The target is a ParE-like toxin of a type II ParDE toxin-antitoxin system from Lacibacter.

Target sequence: MAFKLIVRSDVWTDVESAVDWYDHEVSGLGQRFFHSFEESAKKIVQNPYHYSFITKNVRRCPIKRFPYSILYITEESNIFILAVINRRRSNAYIRKRVK

Starting nanobody, numbered sequentially along the chain: QVQLVESGGGSVQAGGSLRLSCAASGSISSIYGMGWFRQAPGKEREGVAALSSDGVIIYYADSVKGRFTVSLDNAKNTVYLQMNSLKPEDTALYYCAAIITSFSFFGNAGSYNYWGQGTQVTVSA

Predicted starting complex, target first:
Amino acid sequence: MAFKLIVRSDVWTDVESAVDWYDHEVSGLGQRFFHSFEESAKKIVQNPYHYSFITKNVRRCPIKRFPYSILYITEESNIFILAVINRRRSNAYIRKRVK
Amino acid sequence: QVQLVESGGGSVQAGGSLRLSCAASGSISSIYGMGWFRQAPGKEREGVAALSSDGVIIYYADSVKGRFTVSLDNAKNTVYLQMNSLKPEDTALYYCAAIITSFSFFGNAGSYNYWGQGTQVTVSA
């Protein structure tokens, strides 16, 4: 049974904010961030249990080439994306976003 | 170049279920993702659910999480919206939409290039 990757509206806000920020730095860099996010999300689907826990049942997958990570959990055949965050965020912030 | 035709709307009592269908035709190989939007009278159009054409990435609005399921039948080029546990506030005109640009946010109506005519869903108390 293939896993499905569920992304909520607040996580899309995380992605959009990062895309906008990178586009302000270099035109087109936001598109590269988005493609790296997609690539990383698909790697999670290919092997949902590969990535280490950051807290409790929440796993962290780094986004290739960018200092961002995808935070997610697995339940049955679903992968729930909880946040897309810059890895410099504090542990307190991370715990707040994954509650 | 892409035509979208919705079906499956109707009237149902609160707590009931409906299944919407949207068949895509035309230049369908260019479709990156498909989704459902809704608009109630006097309100702005809002995203409901969407998925990428490979079915891997799925979006749901917070208001429908756990109640609605979006799915895709690639053989028929048809996207479905299974709506369970319907509430009167789900009453709206429901639109199917398609994205042809790979760099797109599924929940944002401005990302969608093609739209269907809409199908009415009415949920009575």

All structures and binding outcomes described here are computed, and none has been measured experimentally.

## Variant 1: position 58

The edit p.Ile58Val in CDR2 leaves predicted affinity essentially unchanged. The starting design cannot be placed reliably on the target, so there are no earlier contacts to compare. In the variant, Val58 rests against target Ile6 and forms main-chain hydrogen bonds with target Leu5 and Val7, as in the pairing of β-strands. Such bonds require no particular side chain. The starting design remains the running best.

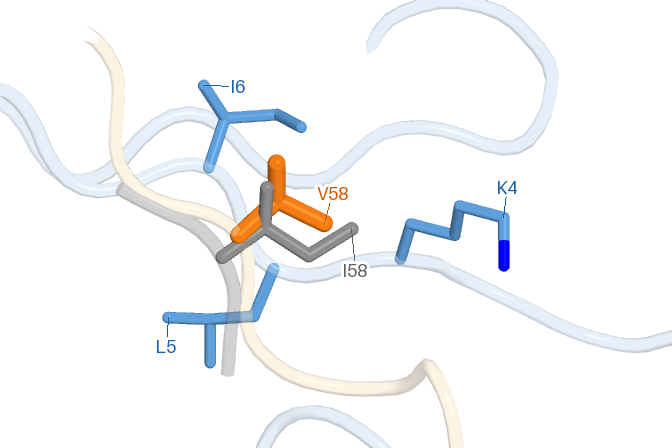
The edit p.Ile58Val is shown with the old side chain in gray, the new one in orange, and target Lys4, Leu5 and Ile6 in blue. Dashes in these pictures mark polar contacts in a single prediction; the discussion ignores those that don't recur across predictions.

## Variant 2: positions 56 and 59

Together, the CDR2 edits p.Val56Ile and p.Tyr59Leu give a predicted gain. Where the starting design has no dependable placement, Ile56 now bonds through its backbone to target Leu5 and touches target Val45, while Leu59 lies against target Val7 and Trp12. Aliphatic side chains plausibly suit these nonpolar surfaces, although the two contributions cannot be separated. This variant becomes the running best.

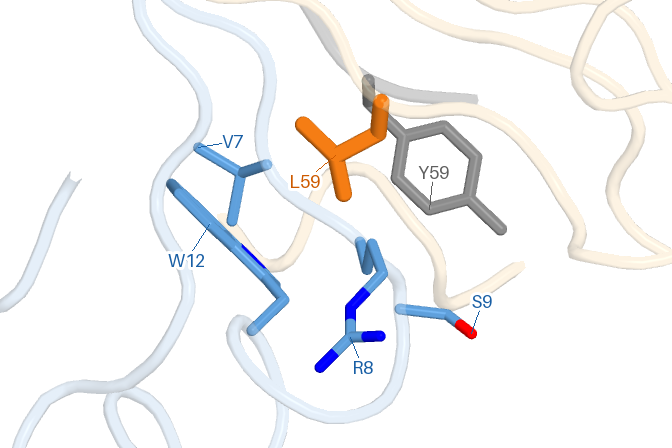
The edit p.Tyr59Leu is shown with target Val7, Arg8, Ser9 and Trp12.

## Variant 3: positions 54 and 56

Combining p.Asp54Asn with p.Ile56Glu produces a large predicted loss. In the running best, binder Asp54 forms a salt bridge with target Lys42, and Ile56 sits by target Leu5 and Val45. The variant has no reliable binding mode. Neutralizing the aspartate and putting a carboxylate beside nonpolar residues could each be responsible. Neither edit is kept.

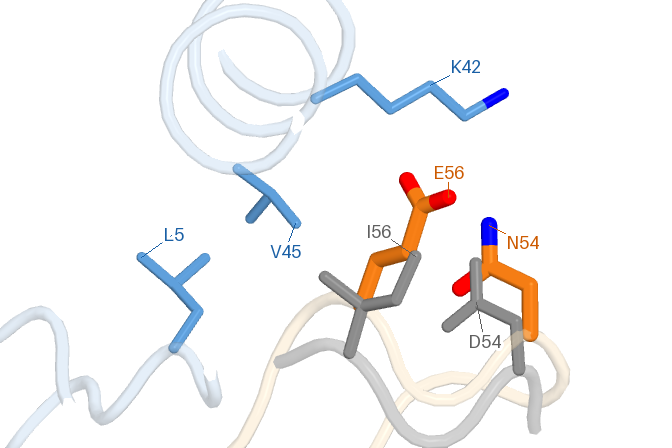
The edits p.Ile56Glu and p.Asp54Asn are shown with target Leu5, Lys42 and Val45.

## Variant 4: position 56

On its own, p.Ile56Trp is computed to be strongly unfavorable. Ile56 pairs with the backbone of target Leu5 and touches target Val45, whereas the tryptophan variant cannot be positioned with confidence. Hydrophobicity alone therefore seems insufficient here, and the indole may be too bulky to allow the strands to meet. Ile56 stays.

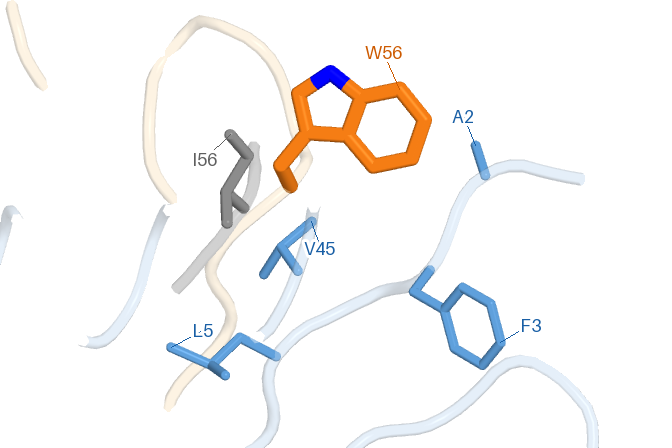
The edit p.Ile56Trp is shown with target Ala2, Phe3, Leu5 and Val45.

## Variant 5: position 32

With p.Tyr32Asn in CDR1, predicted affinity is about the same. Tyr32 lies against the helical target residues Phe34 and Glu38 and hydrogen-bonds to the latter, while the shorter Asn32 makes no persistent contact. Binder Phe103 also loses touch with target Val19 and Gly30. These contacts appear to contribute little in this setting. The running best is unchanged.

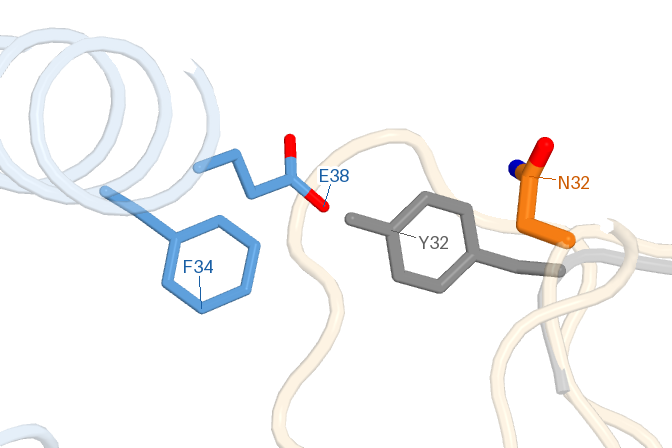
The edit p.Tyr32Asn is shown with target Phe34 and Glu38.

## Variant 6: position 108

The CDR3 edit p.Asn108Arg is expected to enhance affinity. Asn108 only grazes target Glu16, but Arg108 lies along it and forms salt bridges with both Glu16 and Asp20. These acidic residues are one helical turn apart, an arrangement that likely favors a long, positively charged side chain.

The loop also resettles. Binder Phe103 trades target Val19 and Gly30 for Trp12 and Phe34, binder Ser104 reaches target Val19, and binder Tyr32 loses its hydrogen bond to target Glu38. Arg108 is carried into the new running best.

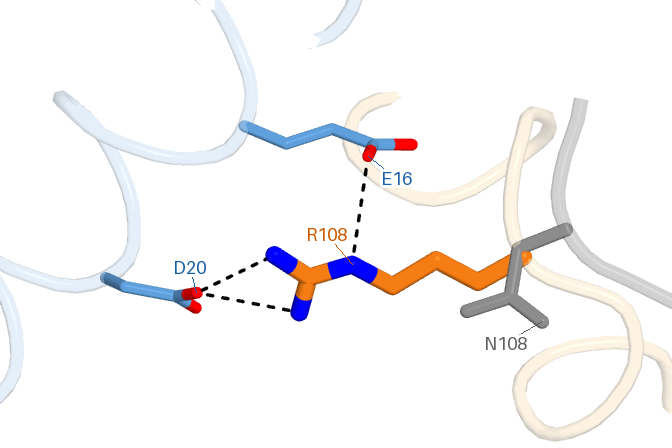
The edit p.Asn108Arg is shown with target Glu16 and Asp20.

## Variant 7: position 108

Predicted affinity is far lower after p.Arg108Tyr. The salt bridges to target Glu16 and Asp20 are no longer possible, and the complex has no well-defined arrangement. Lost charge may not be the whole explanation, since designs with neutral Asn108 can still be placed on the target. The rigid ring may also fit poorly. Arg108 is retained.

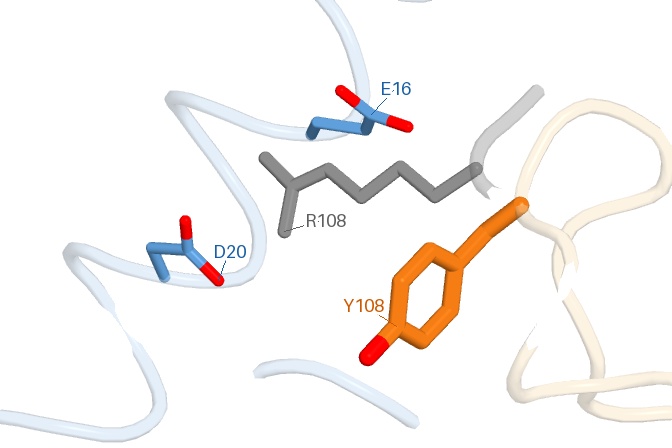
The edit p.Arg108Tyr is shown with target Glu16 and Asp20.

## Variant 8: positions 59 and 113

The variant carrying p.Leu59Tyr and p.Asn113Asp is expected to be a weaker binder. The restored Tyr59 touches target Arg8 and Ser9 as well as Trp12, the partner of Leu59. Position 113 in CDR3 has no lasting target contact with either side chain.

Binder Phe103 moves from target Trp12 to Val19 and Gln31. Binder Ser102 loses its hydrogen bond to target Gln31, and Ser104 leaves target Val19, although Tyr32 regains its bond to target Glu38. The larger ring at 59 may displace CDR3, but an effect of the added negative charge cannot be excluded. Both edits are discarded.

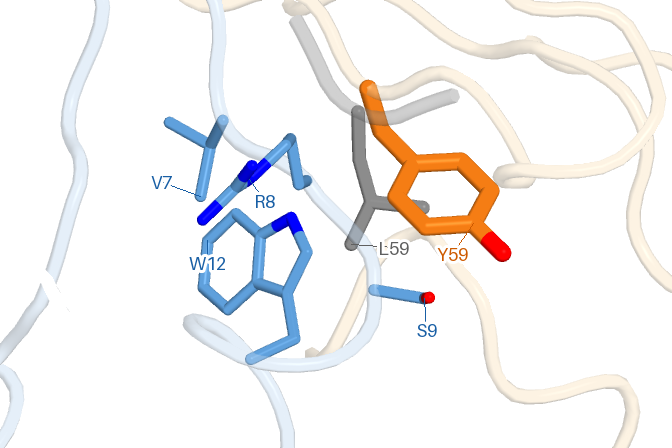
The edit p.Leu59Tyr is shown with target Val7, Arg8, Ser9 and Trp12.

## Variant 9: positions 59 and 103

The pair p.Leu59Asn and p.Phe103Leu is expected to reduce affinity sharply. Asn59 stays against target Trp12 and adds a hydrogen bond to it. Leu103 keeps the contact that Phe103 makes with target Phe34 but not the one with Trp12, and binder Ser104 separates from target Val19. Both edits reduce the nonpolar surface around the tryptophan, which the new hydrogen bond apparently cannot offset. The running best stands.

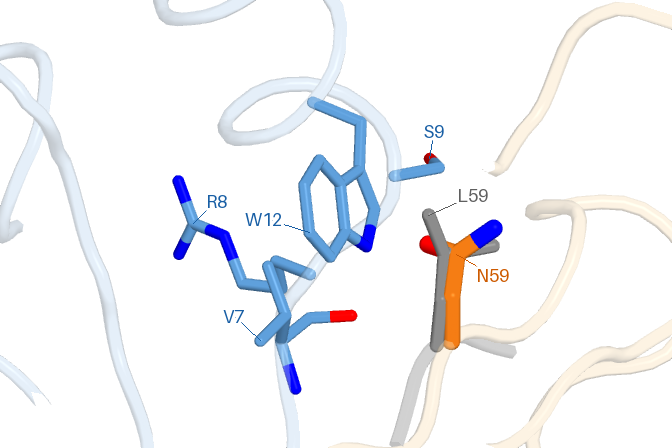
The edit p.Leu59Asn is shown with target Val7, Arg8, Ser9 and Trp12.

## Variant 10: position 59

The single edit p.Leu59Met results in a predicted loss. Met59 reaches target Val7 and Ser9 in addition to Trp12, and binder Tyr32 regains its bond to target Glu38. However, binder Phe103 shifts from target Trp12 to Val19 and Gly30, and Ser104 loses target Val19 and Phe34. The flexible methionine may cost more to immobilize or may unsettle CDR3. Leu59 is kept.

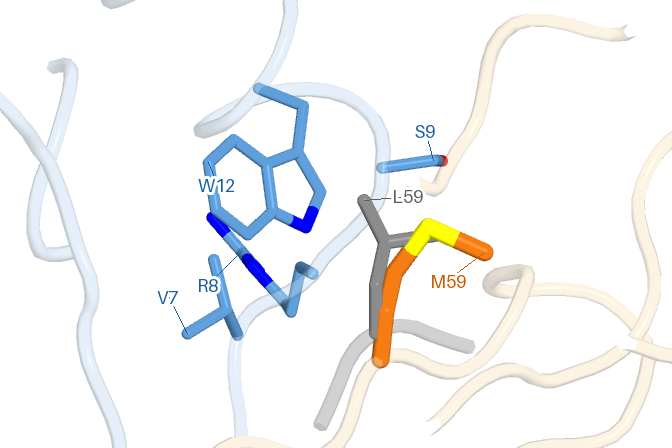
The edit p.Leu59Met is shown with target Val7, Arg8, Ser9 and Trp12.

## Variant 11: positions 55 and 102

Introducing p.Gly55Leu in CDR2 and p.Ser102Asp in CDR3 is computed to be highly unfavorable. Beforehand, Gly55 has no consistent target contact and Ser102 hydrogen-bonds to target Gln31. Afterward, no trustworthy complex emerges. Glycine may permit a turn that leucine strains, or aspartate may be poorly accommodated beside Gln31, but the variant cannot distinguish these possibilities. Neither edit is carried forward.

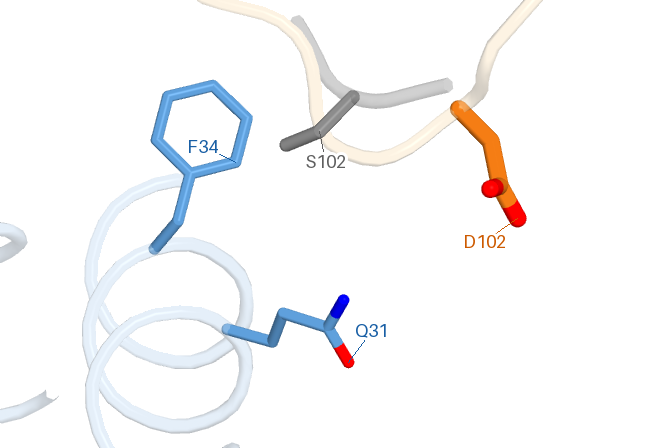
The edit p.Ser102Asp is shown with target Gln31 and Phe34.

## Variant 12: position 59

Predicted affinity is lower with p.Leu59His. Whereas Leu59 simply rests on target Trp12, His59 touches Ser9 and Trp12 and hydrogen-bonds to both Trp12 and the backbone of target Val7. The binder contacts at Tyr32, Ser102, Phe103 and Ser104 shift just as they do in variant 8. As with asparagine, added polar bonds seem a poor exchange for an aliphatic side chain. The running best keeps Leu59.

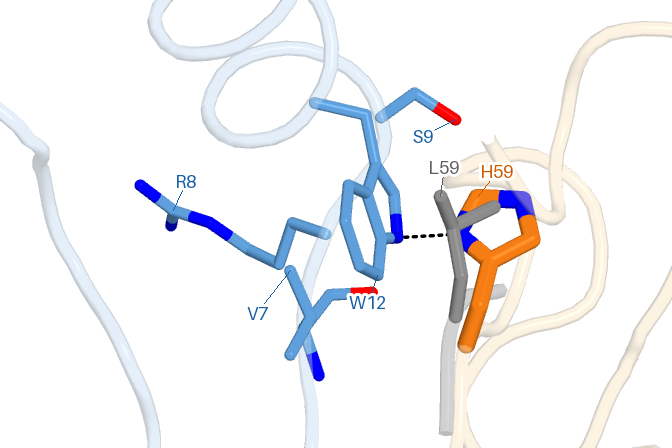
The edit p.Leu59His is shown with target Val7, Arg8, Ser9 and Trp12.

## Variant 13: position 59

The edit p.Leu59Ile is computed to be favorable. Ile59 extends the leucine's contact with target Trp12 to Val7 and Ser9, although binder Ile56 loses target Val45 and Ser104 loses target Val19. Methionine touches the same target residues with the opposite outcome, so those contacts alone do not explain the result. Compact, β-branched isoleucine may better support the extended backbone, and it leaves binder Phe103 against target Trp12. This variant is the new running best.

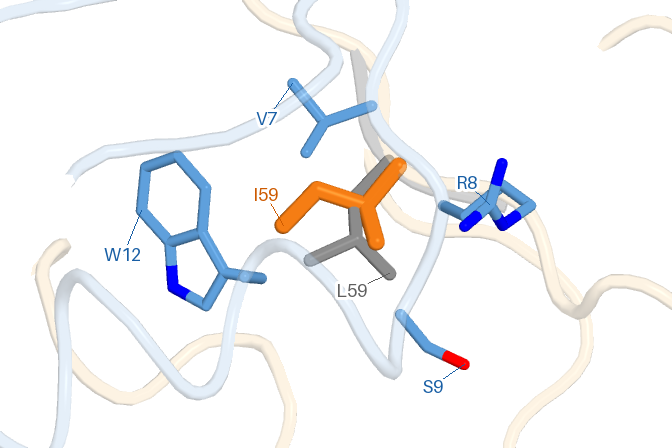
The edit p.Leu59Ile is shown with target Val7, Arg8, Ser9 and Trp12.

## Variant 14: positions 58 and 103

Making p.Ile58Met and p.Phe103Leu together has little effect on predicted affinity. Met58 preserves the main-chain bonds to target Leu5 and Val7 and the contact with Lys4, but loses Ile6. At 103, side-chain contact with target Trp12 gives way to a hydrogen bond from the binder's backbone.

Elsewhere, binder Tyr32 engages target Glu38 and Ser102 meets target Phe34, while Ile59 loses target Val7 and Ser9. The tolerance of Leu103 here hints that Asn59 is the larger problem in variant 9, though the backgrounds differ. The edits are not adopted.

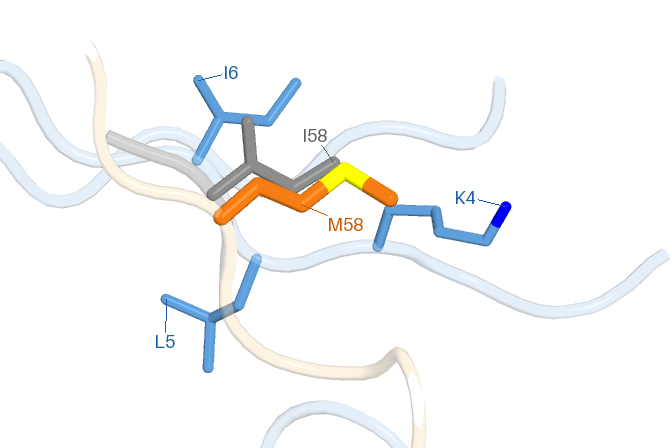
The edit p.Ile58Met is shown with target Lys4, Leu5 and Ile6.

## Variant 15: positions 57 and 108

With p.Ile57Phe and p.Arg108Ile, the design is expected to be a much weaker binder. In the running best, CDR2 residue Ile57 nestles against target Leu5 and Trp12, and Arg108 forms a salt bridge with target Asp20. The variant cannot be reliably positioned. Removing the arginine echoes variant 7, but the phenyl ring may also crowd the site at 57. Both edits are set aside.

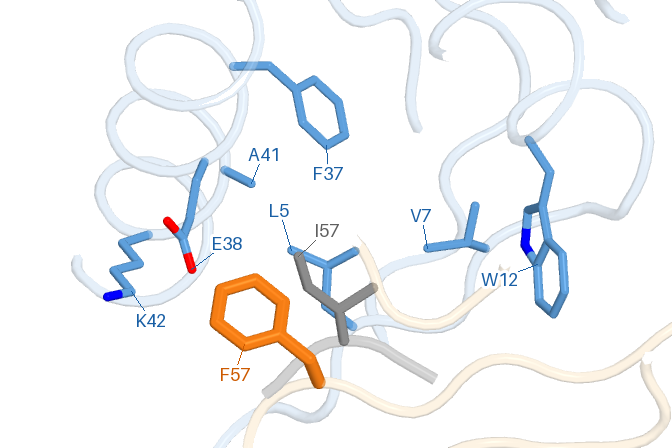
The edit p.Ile57Phe is shown with target Leu5, Val7, Trp12, Phe37, Glu38, Ala41 and Lys42.

## Variant 16: positions 103 and 105

A large predicted loss follows the CDR3 edits p.Phe103Asn and p.Phe105Tyr. Unlike Phe103, which rests on target Trp12, Asn103 holds no stable contact. Tyr105 touches target Glu16 and Val19, as Phe105 does. Binder Ser104 loses its backbone bond to target Trp12, and Ile56 exchanges contact with target Leu5 for Val45, while Asp54 regains its salt bridge to target Lys42. A looser hold on the tryptophan or a poorly accommodated hydroxyl could be responsible. The running best is unchanged.

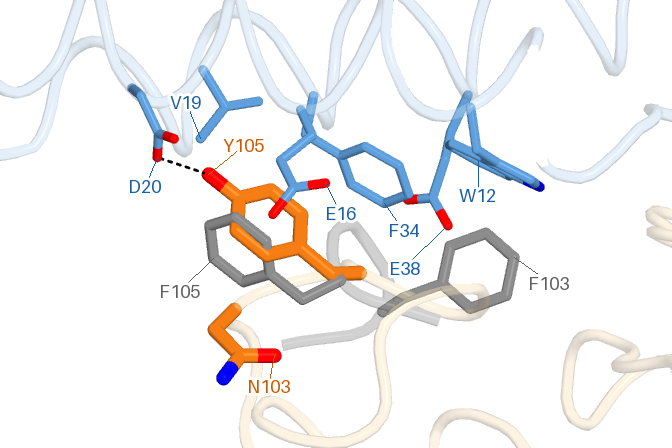
The edits p.Phe105Tyr and p.Phe103Asn are shown with target Trp12, Glu16, Val19, Asp20, Phe34 and Glu38.

## Variant 17: positions 103 and 104

Pairing p.Phe103Asn with p.Ser104Pro yields a large predicted gain. Asn103 gives up target Trp12 and only brushes Phe34. Pro104 keeps the serine's backbone bond to target Trp12 and its contact with Phe34, and adds Val19. Binder Tyr32 hydrogen-bonds to target Glu38, Ile56 touches target Lys42, and framework Asp62 bonds to the backbone of target Asp10. Arg108 loses its salt bridge to target Asp20.

Proline may stiffen the loop while presenting a nonpolar ring to the helices, but it is not tested alone. Asn103 is evidently acceptable in this context, which casts suspicion on Tyr105 in variant 16. Both edits enter the running best.

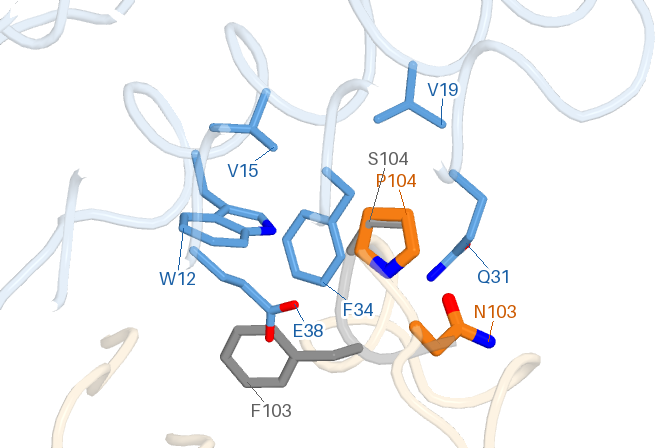
The edits p.Ser104Pro and p.Phe103Asn are shown with target Trp12, Val15, Val19, Gln31, Phe34 and Glu38.

## The resulting design

Variant 17 is the best design overall. It carries p.Val56Ile, p.Tyr59Ile, p.Phe103Asn, p.Ser104Pro and p.Asn108Arg. Its interface is modelled with confidence, and its predicted affinity is far higher than that of the starting design.

Final sequence: QVQLVESGGGSVQAGGSLRLSCAASGSISSIYGMGWFRQAPGKEREGVAALSSDGIIIIYADSVKGRFTVSLDNAKNTVYLQMNSLKPEDTALYYCAAIITSNPFFGRAGSYNYWGQGTQVTVSA

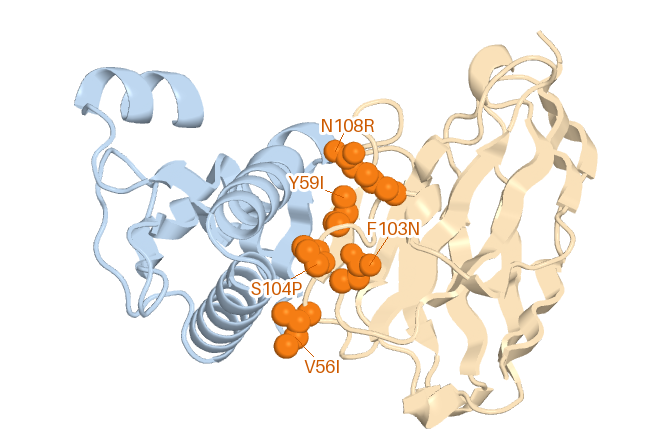
The whole final complex is shown with the target in pale blue, the binder in pale orange, and side chains that differ from the start as orange spheres.

## What the predictions favor

The predictions favor a binder that pairs with the target's N-terminal strand. Binder Ile56, Ile58 and framework Tyr60 make main-chain bonds along target Leu5, Val7 and Ser9. Moderately sized aliphatic side chains suit positions 56 and 59, with isoleucine the best tried at 59, while 58 appears to tolerate valine or methionine.

Target Trp12 is a hub, contacted by binder Ile57, Ile59, Pro104 and Phe106. On the helices, the preferred arrangement has Pro104, accompanied by Asn103, against target Val19 and Phe34, with Phe105 across target Glu16, Val19 and Asp20. Binder Ser102 bonds to target Gln31. The acidic patch favors arginine at 108, which finally pairs with target Glu16. Binder Tyr32 contacts the target but seems less important.

The predictions disfavor tryptophan at 56, methionine or histidine at 59, and tyrosine at 108. Glu56, Phe57, Asn59, Tyr59, Asp102, Tyr105 and Ile108 also warrant caution, as do Asn54, Leu55 and Asp113, although each is assessed only alongside another edit. Overall, the models favor an intact strand pairing, close nonpolar fit around target Trp12 and a positive charge by the acidic helix over added bulk or extra hydrogen bonds.